Engineer: A tyrosine on one of the target's helices stands out at this site, beside a patch of strands and loops. The target is a type II toxin-antitoxin system PemK/MazF family toxin from an unclassified Rickettsia, possibly just one domain of it.

The target sequence is: MQKTRPAVVLSPYKYNLKSGLALFAPITSQIKNYPFEVIIDFQQIKGAVLCDQIRSMDFKVRKANKILTLNKILINEIIYKLKLLL

The starting binder is a nanobody, numbered sequentially rather than by an antibody scheme: QVQLQESGGGLVQAGGSLRLSCAASGNIDSVYLAGWYRQAPGKERELVASILDPGNTDYADSVKGRFTISRDNAKNTVYLQMNSLKPEDTAVYYCAANLIPDSGLYILWGGNFDYWGQGTQVTVSS

Predicted starting complex, target first:
Amino acid sequence: MQKTRPAVVLSPYKYNLKSGLALFAPITSQIKNYPFEVIIDFQQIKGAVLCDQIRSMDFKVRKANKILTLNKILINEIIYKLKLLL
Amino acid sequence: QVQLQESGGGLVQAGGSLRLSCAASGNIDSVYLAGWYRQAPGKERELVASILDPGNTDYADSVKGRFTISRDNAKNTVYLQMNSLKPEDTAVYYCAANLIPDSGLYILWGGNFDYWGQGTQVTVSS
């Protein structure tokens, strides 16, 4: 039984196409103002991107439904916070 | 963005055959998953068949052995061959598809399709 979860896909189309994987950061509605959160507030989704919880998924086995394209500034902020831990 | 257009529906006698086509057009990324749904009057929409690639198909029990889903990646088109049609196959048939993910905001594990056609009527008379 699958449970839906909002997320930001961070990996680009070319990687996803070639690998069959997508790298994503999950979104939580429980905002804690933790340093590795990026707050998002869109009409469809509100919460915090957990930049330190990057995961991969096999999108051919699991369905991922697009909500919207994020601007590059927001994507880069998420990546920047992740990079602080690497 | 992708647009899906079904064709090939119509009226057919029980025992007959139809082939539905679903052409994808517009701003095309690769379709990785496609499917056919149907909805009969007063019933919920149900998955009929889905395809990732020619050897990776799935069918509703009610259509196994009678329906075949296939795809032509060069034409970005998905087909549903429907044989041995029965009156209970009467429904509006919808094409649906998902595209290779790109960066952005998604719902994971939703079980849904992002892109849908307008539907084509199939009516099977007894």

Analyst: All structures and outcomes here are predictions, and real binding may differ. Initially, the binder's CDR3 runs along the target's strands, pairing backbone to backbone, while CDR1 and CDR2 meet the loop around the target's Lys60.

Engineer: What does Gly110Lys in CDR3 do?

Analyst: Computed binding goes down. The glycine only grazes the target's Thr4, Lys63 and Asn65, and the lysine only grazes Gln2, Lys3 and Arg62. The binder's Trp109 also loses contact with the target's Arg5 and Arg62. An added positive charge probably suits this basic patch poorly.

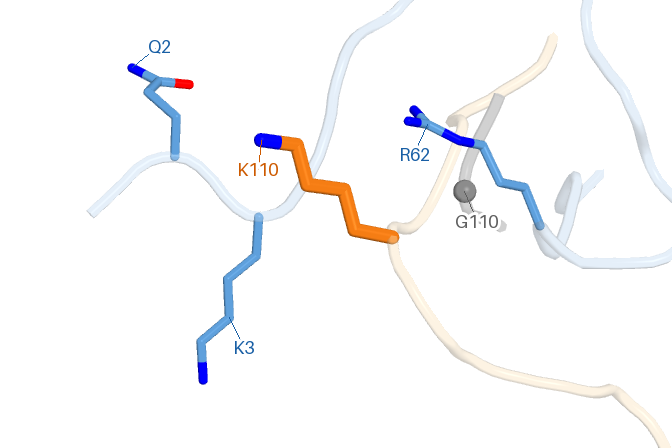
Gly110Lys near the target's Gln2, Lys3 and Arg62, with the old binder laid onto the new pose, the old side chain gray, the new one orange and target residues blue. Only one of the repeated predictions is pictured each time, with dashes for its possible hydrogen bonds; the discussion ignores those that don't recur across predictions.

Engineer: And Leu108Ile, also in CDR3?

Analyst: It is predicted to bind worse. Both residues pair with the backbone of the target's Arg5 and rest against Ala7, Phe24 and Met57. Farther off, the binder's Asp114 loses its hydrogen bond to the target's Asn65. The unchanged local contacts offer no explanation.

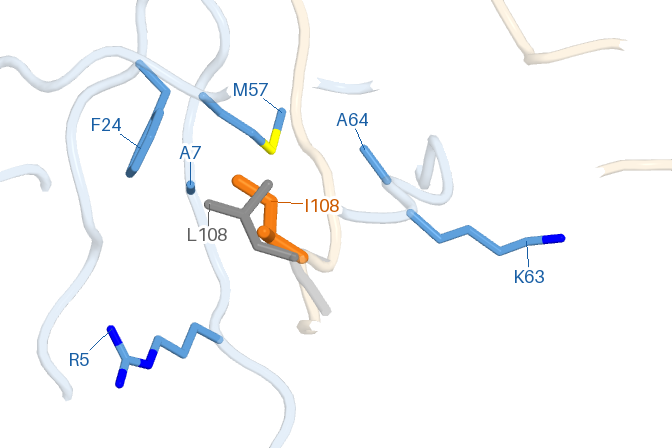
Leu108Ile among the target's Arg5, Ala7, Phe24 and Met57.

Engineer: How does Asp29Ile in CDR1 fare?

Analyst: The calculation disfavors it. Either side chain merely brushes the target's Tyr13, so the hydrophobic replacement gains nothing. The binder's Leu33 and Asp114 slip off the target's Lys63 and Asn65, respectively, for no obvious reason.

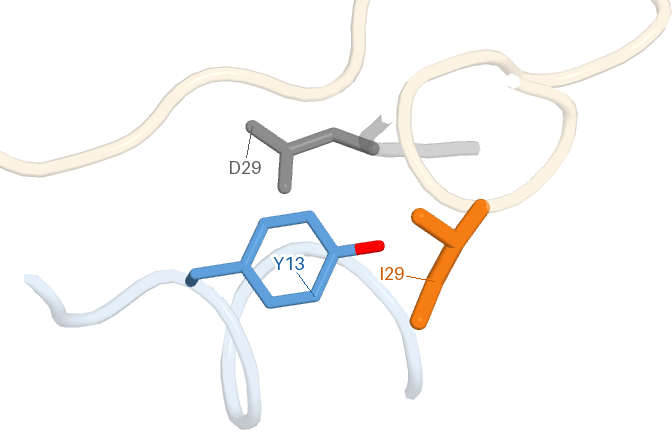
Asp29Ile beside the target's Tyr13.

Engineer: What about Asp114Glu, late in CDR3?

Analyst: This substitution is predicted to boost binding, and the candidate becomes the running best. Glutamate gives up a hydrogen bond to the target's Asn65 but keeps one to the Lys66 backbone, and now lies against both residues. The binder's Tyr32 gains a bond to the target's Ala64 backbone. The longer side chain may let the loops settle more comfortably.

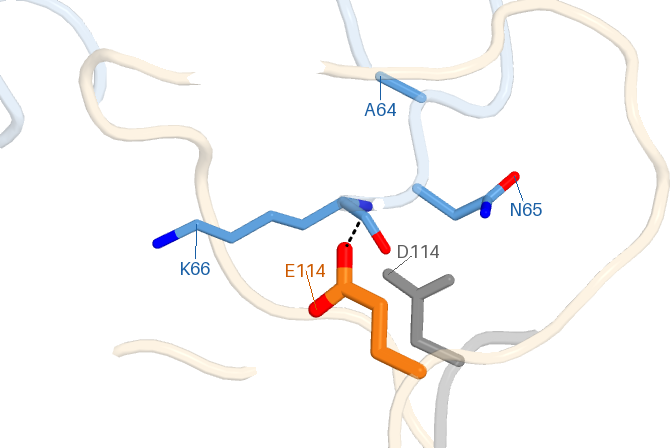
Asp114Glu with the target's Ala64, Asn65 and Lys66.

Engineer: Suppose Tyr32Lys and Leu33Asn in CDR1 come together with Ile100Leu in CDR3.

Analyst: Computed binding falls sharply, and the candidate cannot be placed reliably. In the running best, Tyr32 covers the target's Phe59 and Lys60, Leu33 skims Lys63, and Ile100 nestles among Tyr13, Asn16, Leu17 and Phe59. Disturbing that largely hydrophobic cluster could be costly, but no single substitution can be blamed.

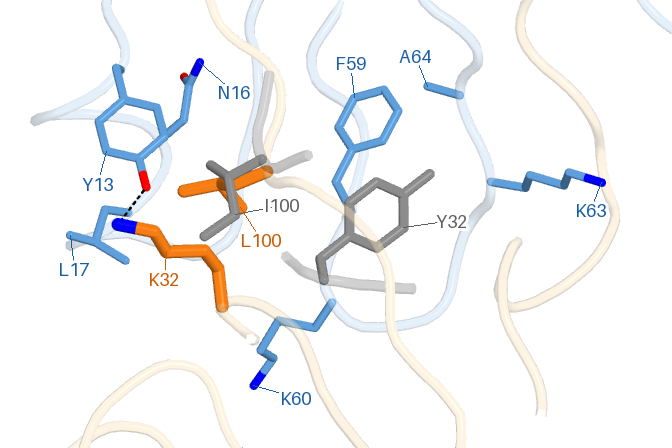
Ile100Leu and Tyr32Lys with the target's Tyr13, Leu17, Phe59 and Lys60.

Engineer: What of Asp53Trp in CDR2, with Ser103Tyr and Tyr106Thr in CDR3?

Analyst: The combination is predicted to be harmful, and the pose moves. Position 53 goes from grazing the target's Lys60 to contacting Lys18. Tyr103 keeps the serine's contact with the target's Leu10 and adds Ile75 and a backbone bond to Ser11. Position 106 switches its backbone pairing from the target's Ala7 to Ile67 and Leu68. These gains may not repay the binder's Tyr32 losing the target's Lys60 and Ala64.

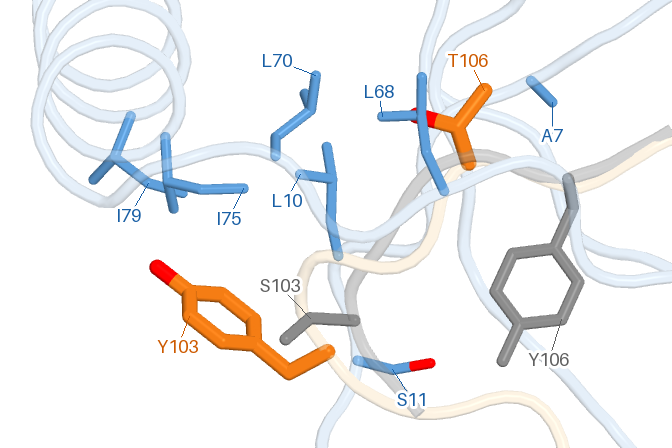
Tyr106Thr and Ser103Tyr near the target's Leu10, Ser11, Leu68 and Ile75.

Engineer: How about Leu108Tyr?

Analyst: It is strongly disfavored by the calculation. Tyrosine keeps the leucine's contacts and also leans on the target's Arg5, while the binder's Trp109 loses its backbone bond to the target's Arg62. Taken with the isoleucine result, this suggests that the hollow by the target's Phe24 and Met57 is sensitive to shape in this pose.

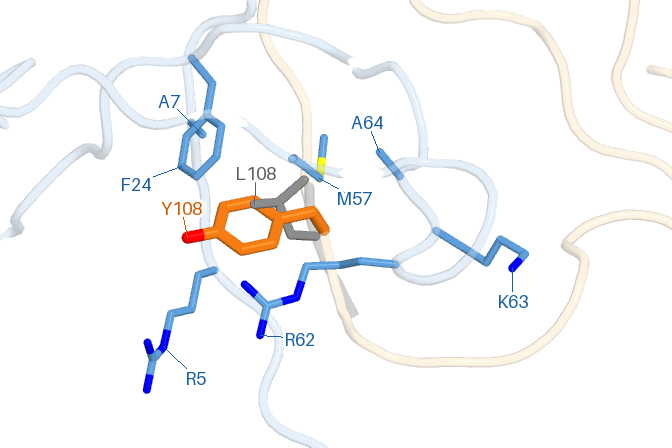
Leu108Tyr among the target's Arg5, Ala7, Phe24 and Met57.

Engineer: And Ser103Gly by itself?

Analyst: That is predicted to diminish binding greatly. Serine rests against the target's Leu10, whereas glycine loses that contact and makes a backbone hydrogen bond to Lys66. The binder's Tyr32 also loses its bond to the target's Ala64. Glycine's flexibility may loosen this part of CDR3.

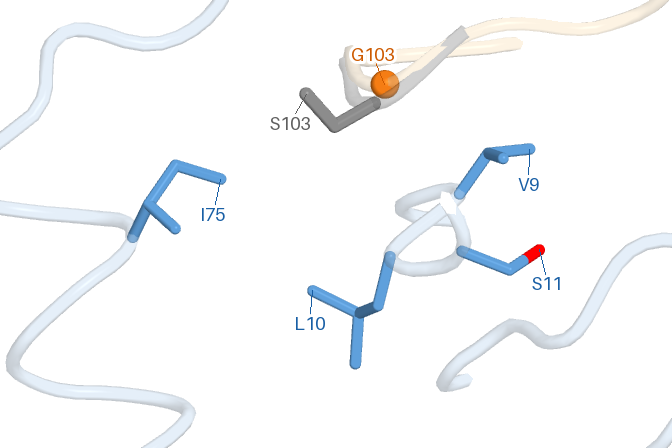
Ser103Gly near the target's Val9, Leu10 and Ser11.

Engineer: What happens with Leu52Gln in CDR2?

Analyst: Computed binding goes up, so the running best now carries Gln52 alongside Glu114. Leucine simply lies against the target's Lys60, while glutamine hydrogen-bonds to its backbone. A polar group seems to suit this charged loop, even though the binder's Leu108 loses touch with the target's Met57.

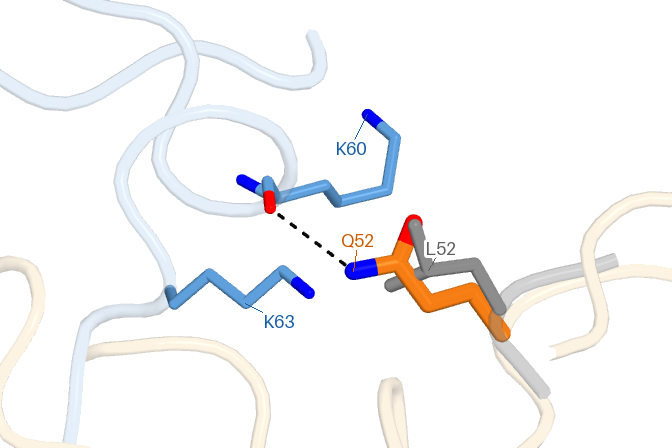
Leu52Gln with the target's Lys60 and Lys63.

Engineer: Take Asn98Tyr, Pro101Arg and Gly110Asp together, all in CDR3.

Analyst: They are predicted to be very harmful, leaving no trustworthy pose. Beforehand, Asn98 contacts the target's Asn65 and Gly110 hardly meets anything. Pro101 sits against the target's Val9 and Phe59, with its backbone bonded to Asn16. Replacing a compact, rigid proline there with a long, charged arginine is one plausible cause, though it is not tested alone.

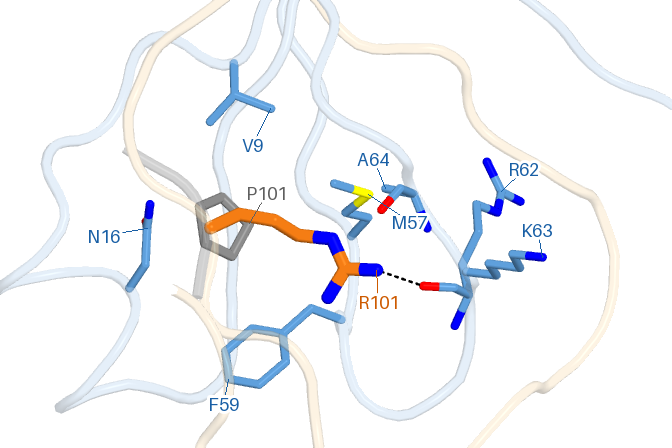
Pro101Arg near the target's Val9, Asn16 and Phe59.

Engineer: What about Ile100Glu, Ile107Val and Asn112Gly?

Analyst: This candidate is predicted to bind far worse, and its position on the target is uncertain. Glutamate brings a charge where Ile100 meets the target's Leu17 and Phe59. Valine shortens the side chain lying against the target's Thr4, Pro6 and Ile67, and glycine replaces an asparagine that just brushes Asn65. Lost hydrophobic contact may contribute, but the effects cannot be separated.

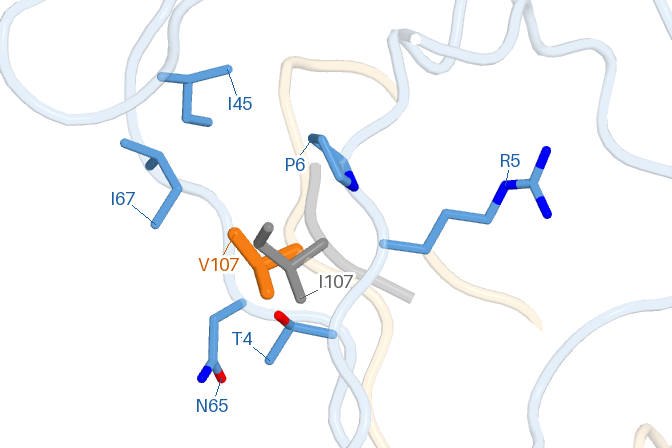
Ile107Val with the target's Thr4, Pro6, Asn65 and Ile67.

Engineer: How does Tyr106Met do?

Analyst: Computed binding drops, and the pose changes. Tyrosine pairs with the backbone of the target's Ala7 and lies over Val9, Ala64, Asn65 and Lys66. Methionine instead pairs with Ile67 and Leu68 and enters a hydrophobic pocket that includes Ile27, Ile45 and Leu70. The binder's Tyr32 and Gln52 lose their hydrogen bonds, so the rearrangement perhaps costs more than the pocket repays.

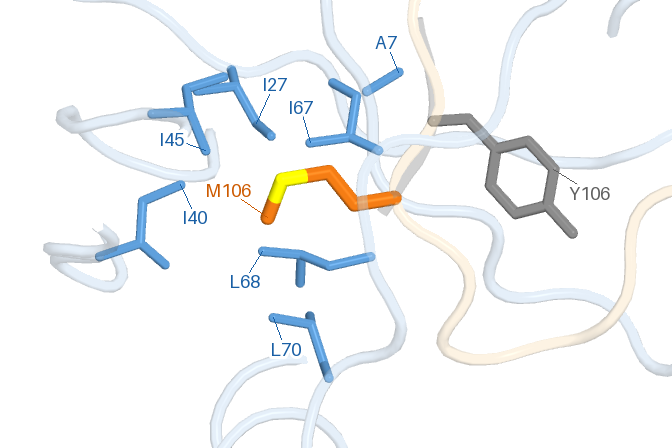
Tyr106Met with the target's Ile27, Ile45, Ile67, Leu68 and Leu70.

Engineer: Consider Tyr32Glu, Gly104Asn and Ile107Pro.

Analyst: The calculation heavily disfavors them and finds no dependable pose. In the running best, Gly104 and Ile107 pair with the backbones of the target's Val9 and Asn65, respectively. Proline lacks a backbone NH and tends to interrupt strands, while glutamate removes the ring that covers the target's Phe59. Any of these substitutions could contribute.

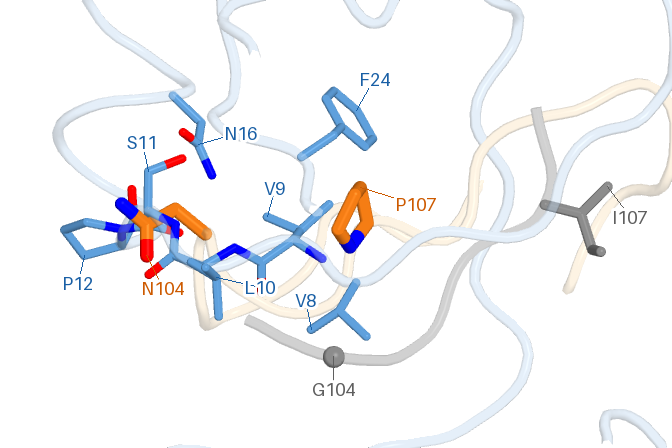
Ile107Pro and Gly104Asn, laid onto the earlier design's pose, near the target's Val8, Val9, Leu10 and Ser11.

Engineer: And Asp102Tyr in CDR3?

Analyst: It is predicted to diminish binding severely, with no reliable placement. Aspartate lies against the target's Tyr13 and hydrogen-bonds to its backbone. A short carboxylate is well suited to accepting a backbone NH near the start of a helix, a job that a bulky tyrosine probably cannot do.

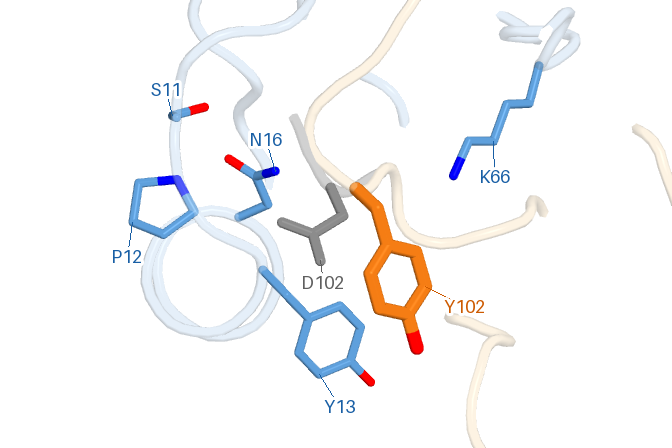
Asp102Tyr near the target's Pro12, Tyr13 and Asn16.

Engineer: What comes of Ser30Ile and Tyr32Phe in CDR1, plus Ile100Thr?

Analyst: Computed binding goes down steeply, and the pose is again unresolved. Ser30 ordinarily touches the target's Tyr13. Phenylalanine lacks the hydroxyl that Tyr32 can offer to the target's Ala64 backbone, and threonine gives Leu17 and Phe59 less hydrophobic surface than isoleucine does. Which change matters most remains open.

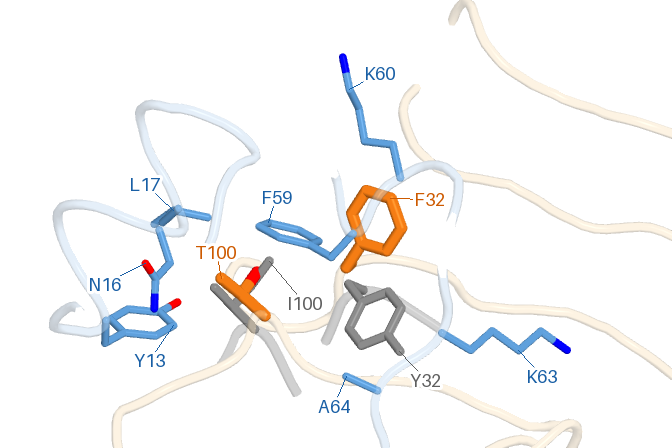
Ile100Thr and Tyr32Phe with the target's Tyr13, Leu17, Phe59 and Ala64.

Engineer: What about Ser30Leu?

Analyst: It is predicted to be harmless, with about the same binding, and the running best keeps its serine. Both residues rest against the target's Tyr13, and the extra bulk finds no new partner.

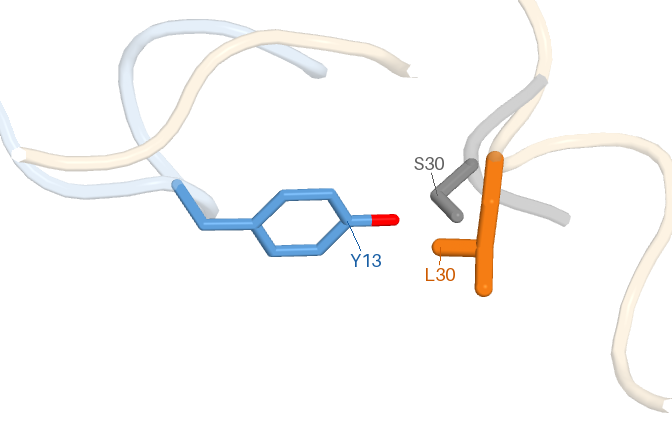
Ser30Leu beside the target's Tyr13.

Engineer: How do Gln52Leu, Leu105Phe and Glu114Asp fare together?

Analyst: The candidate is predicted to bind much worse. Leu105 occupies the pocket at the target's Ile45, Ile67, Leu68 and Leu70, and phenylalanine reaches farther, to Ile27, Ile40 and Phe42. However, Leu52 forfeits the bond to the target's Lys60, and Asp114 trades the Lys66 backbone for a salt bridge with Lys63. Those substitutions undo earlier gains, so the phenylalanine cannot be judged separately.

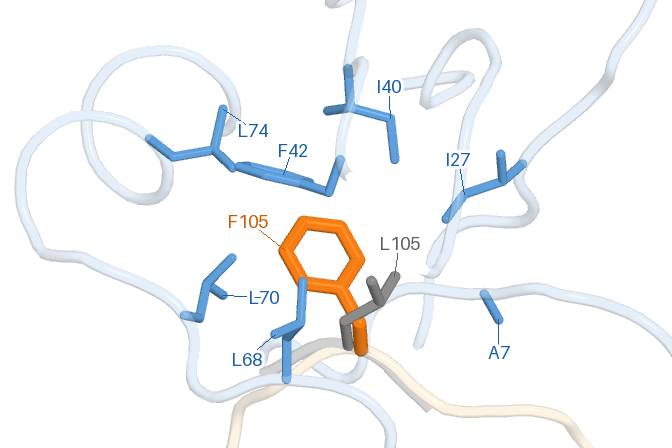
Leu105Phe among the target's Ile27, Ile40, Phe42, Leu68 and Leu70.

Engineer: And Leu105Ile, Tyr106Met and Ile107Phe?

Analyst: Together they are predicted to be helpful, giving a new running best in which this stretch of CDR3 slides by one residue. Ile105 leaves the pocket and pairs with the backbone of the target's Val9. Met106 takes over the pocket and the pairing with the target's Ile67 and Leu68. Phe107 leaves the target's Thr4 and Pro6 to assume Tyr106's former role, pairing with Ala7 and covering Val9, Ala64, Asn65 and Lys66. Since Met106 alone is disfavored, it apparently needs suitable neighbors, perhaps an aromatic ring to fill the vacated spot.

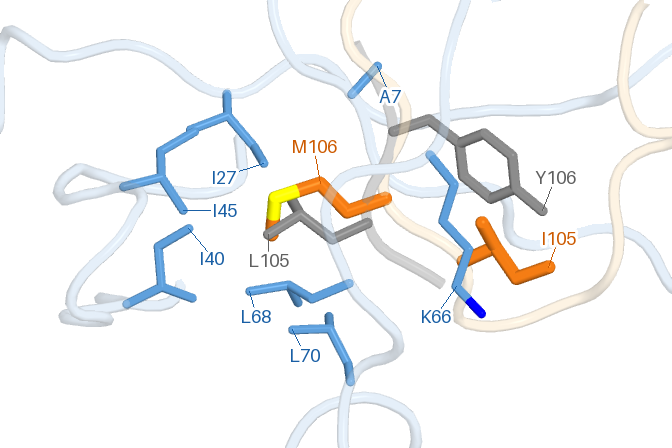
Tyr106Met and Leu105Ile with the target's Ile27, Ile45, Lys66, Leu68 and Leu70.

Engineer: Which design is best overall?

Analyst: That last candidate, which carries Leu52Gln, Leu105Ile, Tyr106Met, Ile107Phe and Asp114Glu. It is predicted to bind far better than the start, and its interface is modelled with confidence.

Its sequence is: QVQLQESGGGLVQAGGSLRLSCAASGNIDSVYLAGWYRQAPGKERELVASIQDPGNTDYADSVKGRFTISRDNAKNTVYLQMNSLKPEDTAVYYCAANLIPDSGIMFLWGGNFEYWGQGTQVTVSS

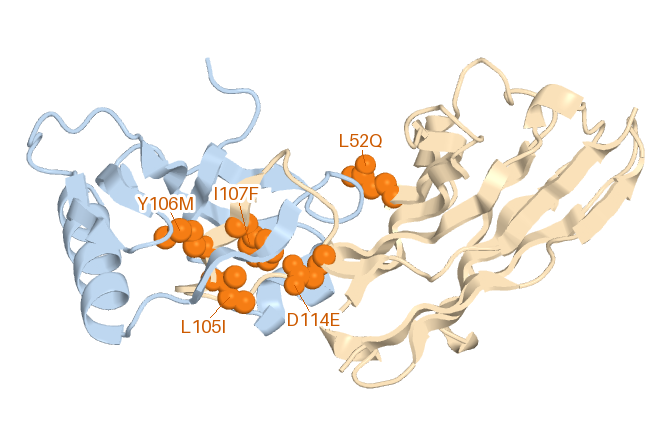
The final complex, with the target pale blue, the binder pale orange and the side chains that differ from the start as orange spheres.

Engineer: So what does this target want from a binder?

Analyst: The predictions favor a CDR3 that pairs with the target's strands and presents well-placed hydrophobic side chains. In the final pose, the binder's Met106 fills the pocket by the target's Ile45 and Leu70, Phe107 covers Val9 and Ala64, Leu108 meets Pro6 and Ile67, and Trp109 meets Met57 and Phe59. The binder's Ile100 and Pro101 also gather around the target's Phe59, though neither is tested alone.

Among polar residues, the calculation prefers aspartate at binder position 102 for the target's Tyr13 backbone, serine at 103 beside Leu10, glutamate at 114 by Lys66, and glutamine at 52, which now bonds to Asp58.

The predictions argue against tyrosine at binder position 102, glycine at 103, isoleucine at 29 and lysine at 110, and against isoleucine or tyrosine at 108, at least before the loop slides. Extra pocket contacts do not guarantee better computed binding, so a substitution that shifts the loop is best judged together with its neighbors.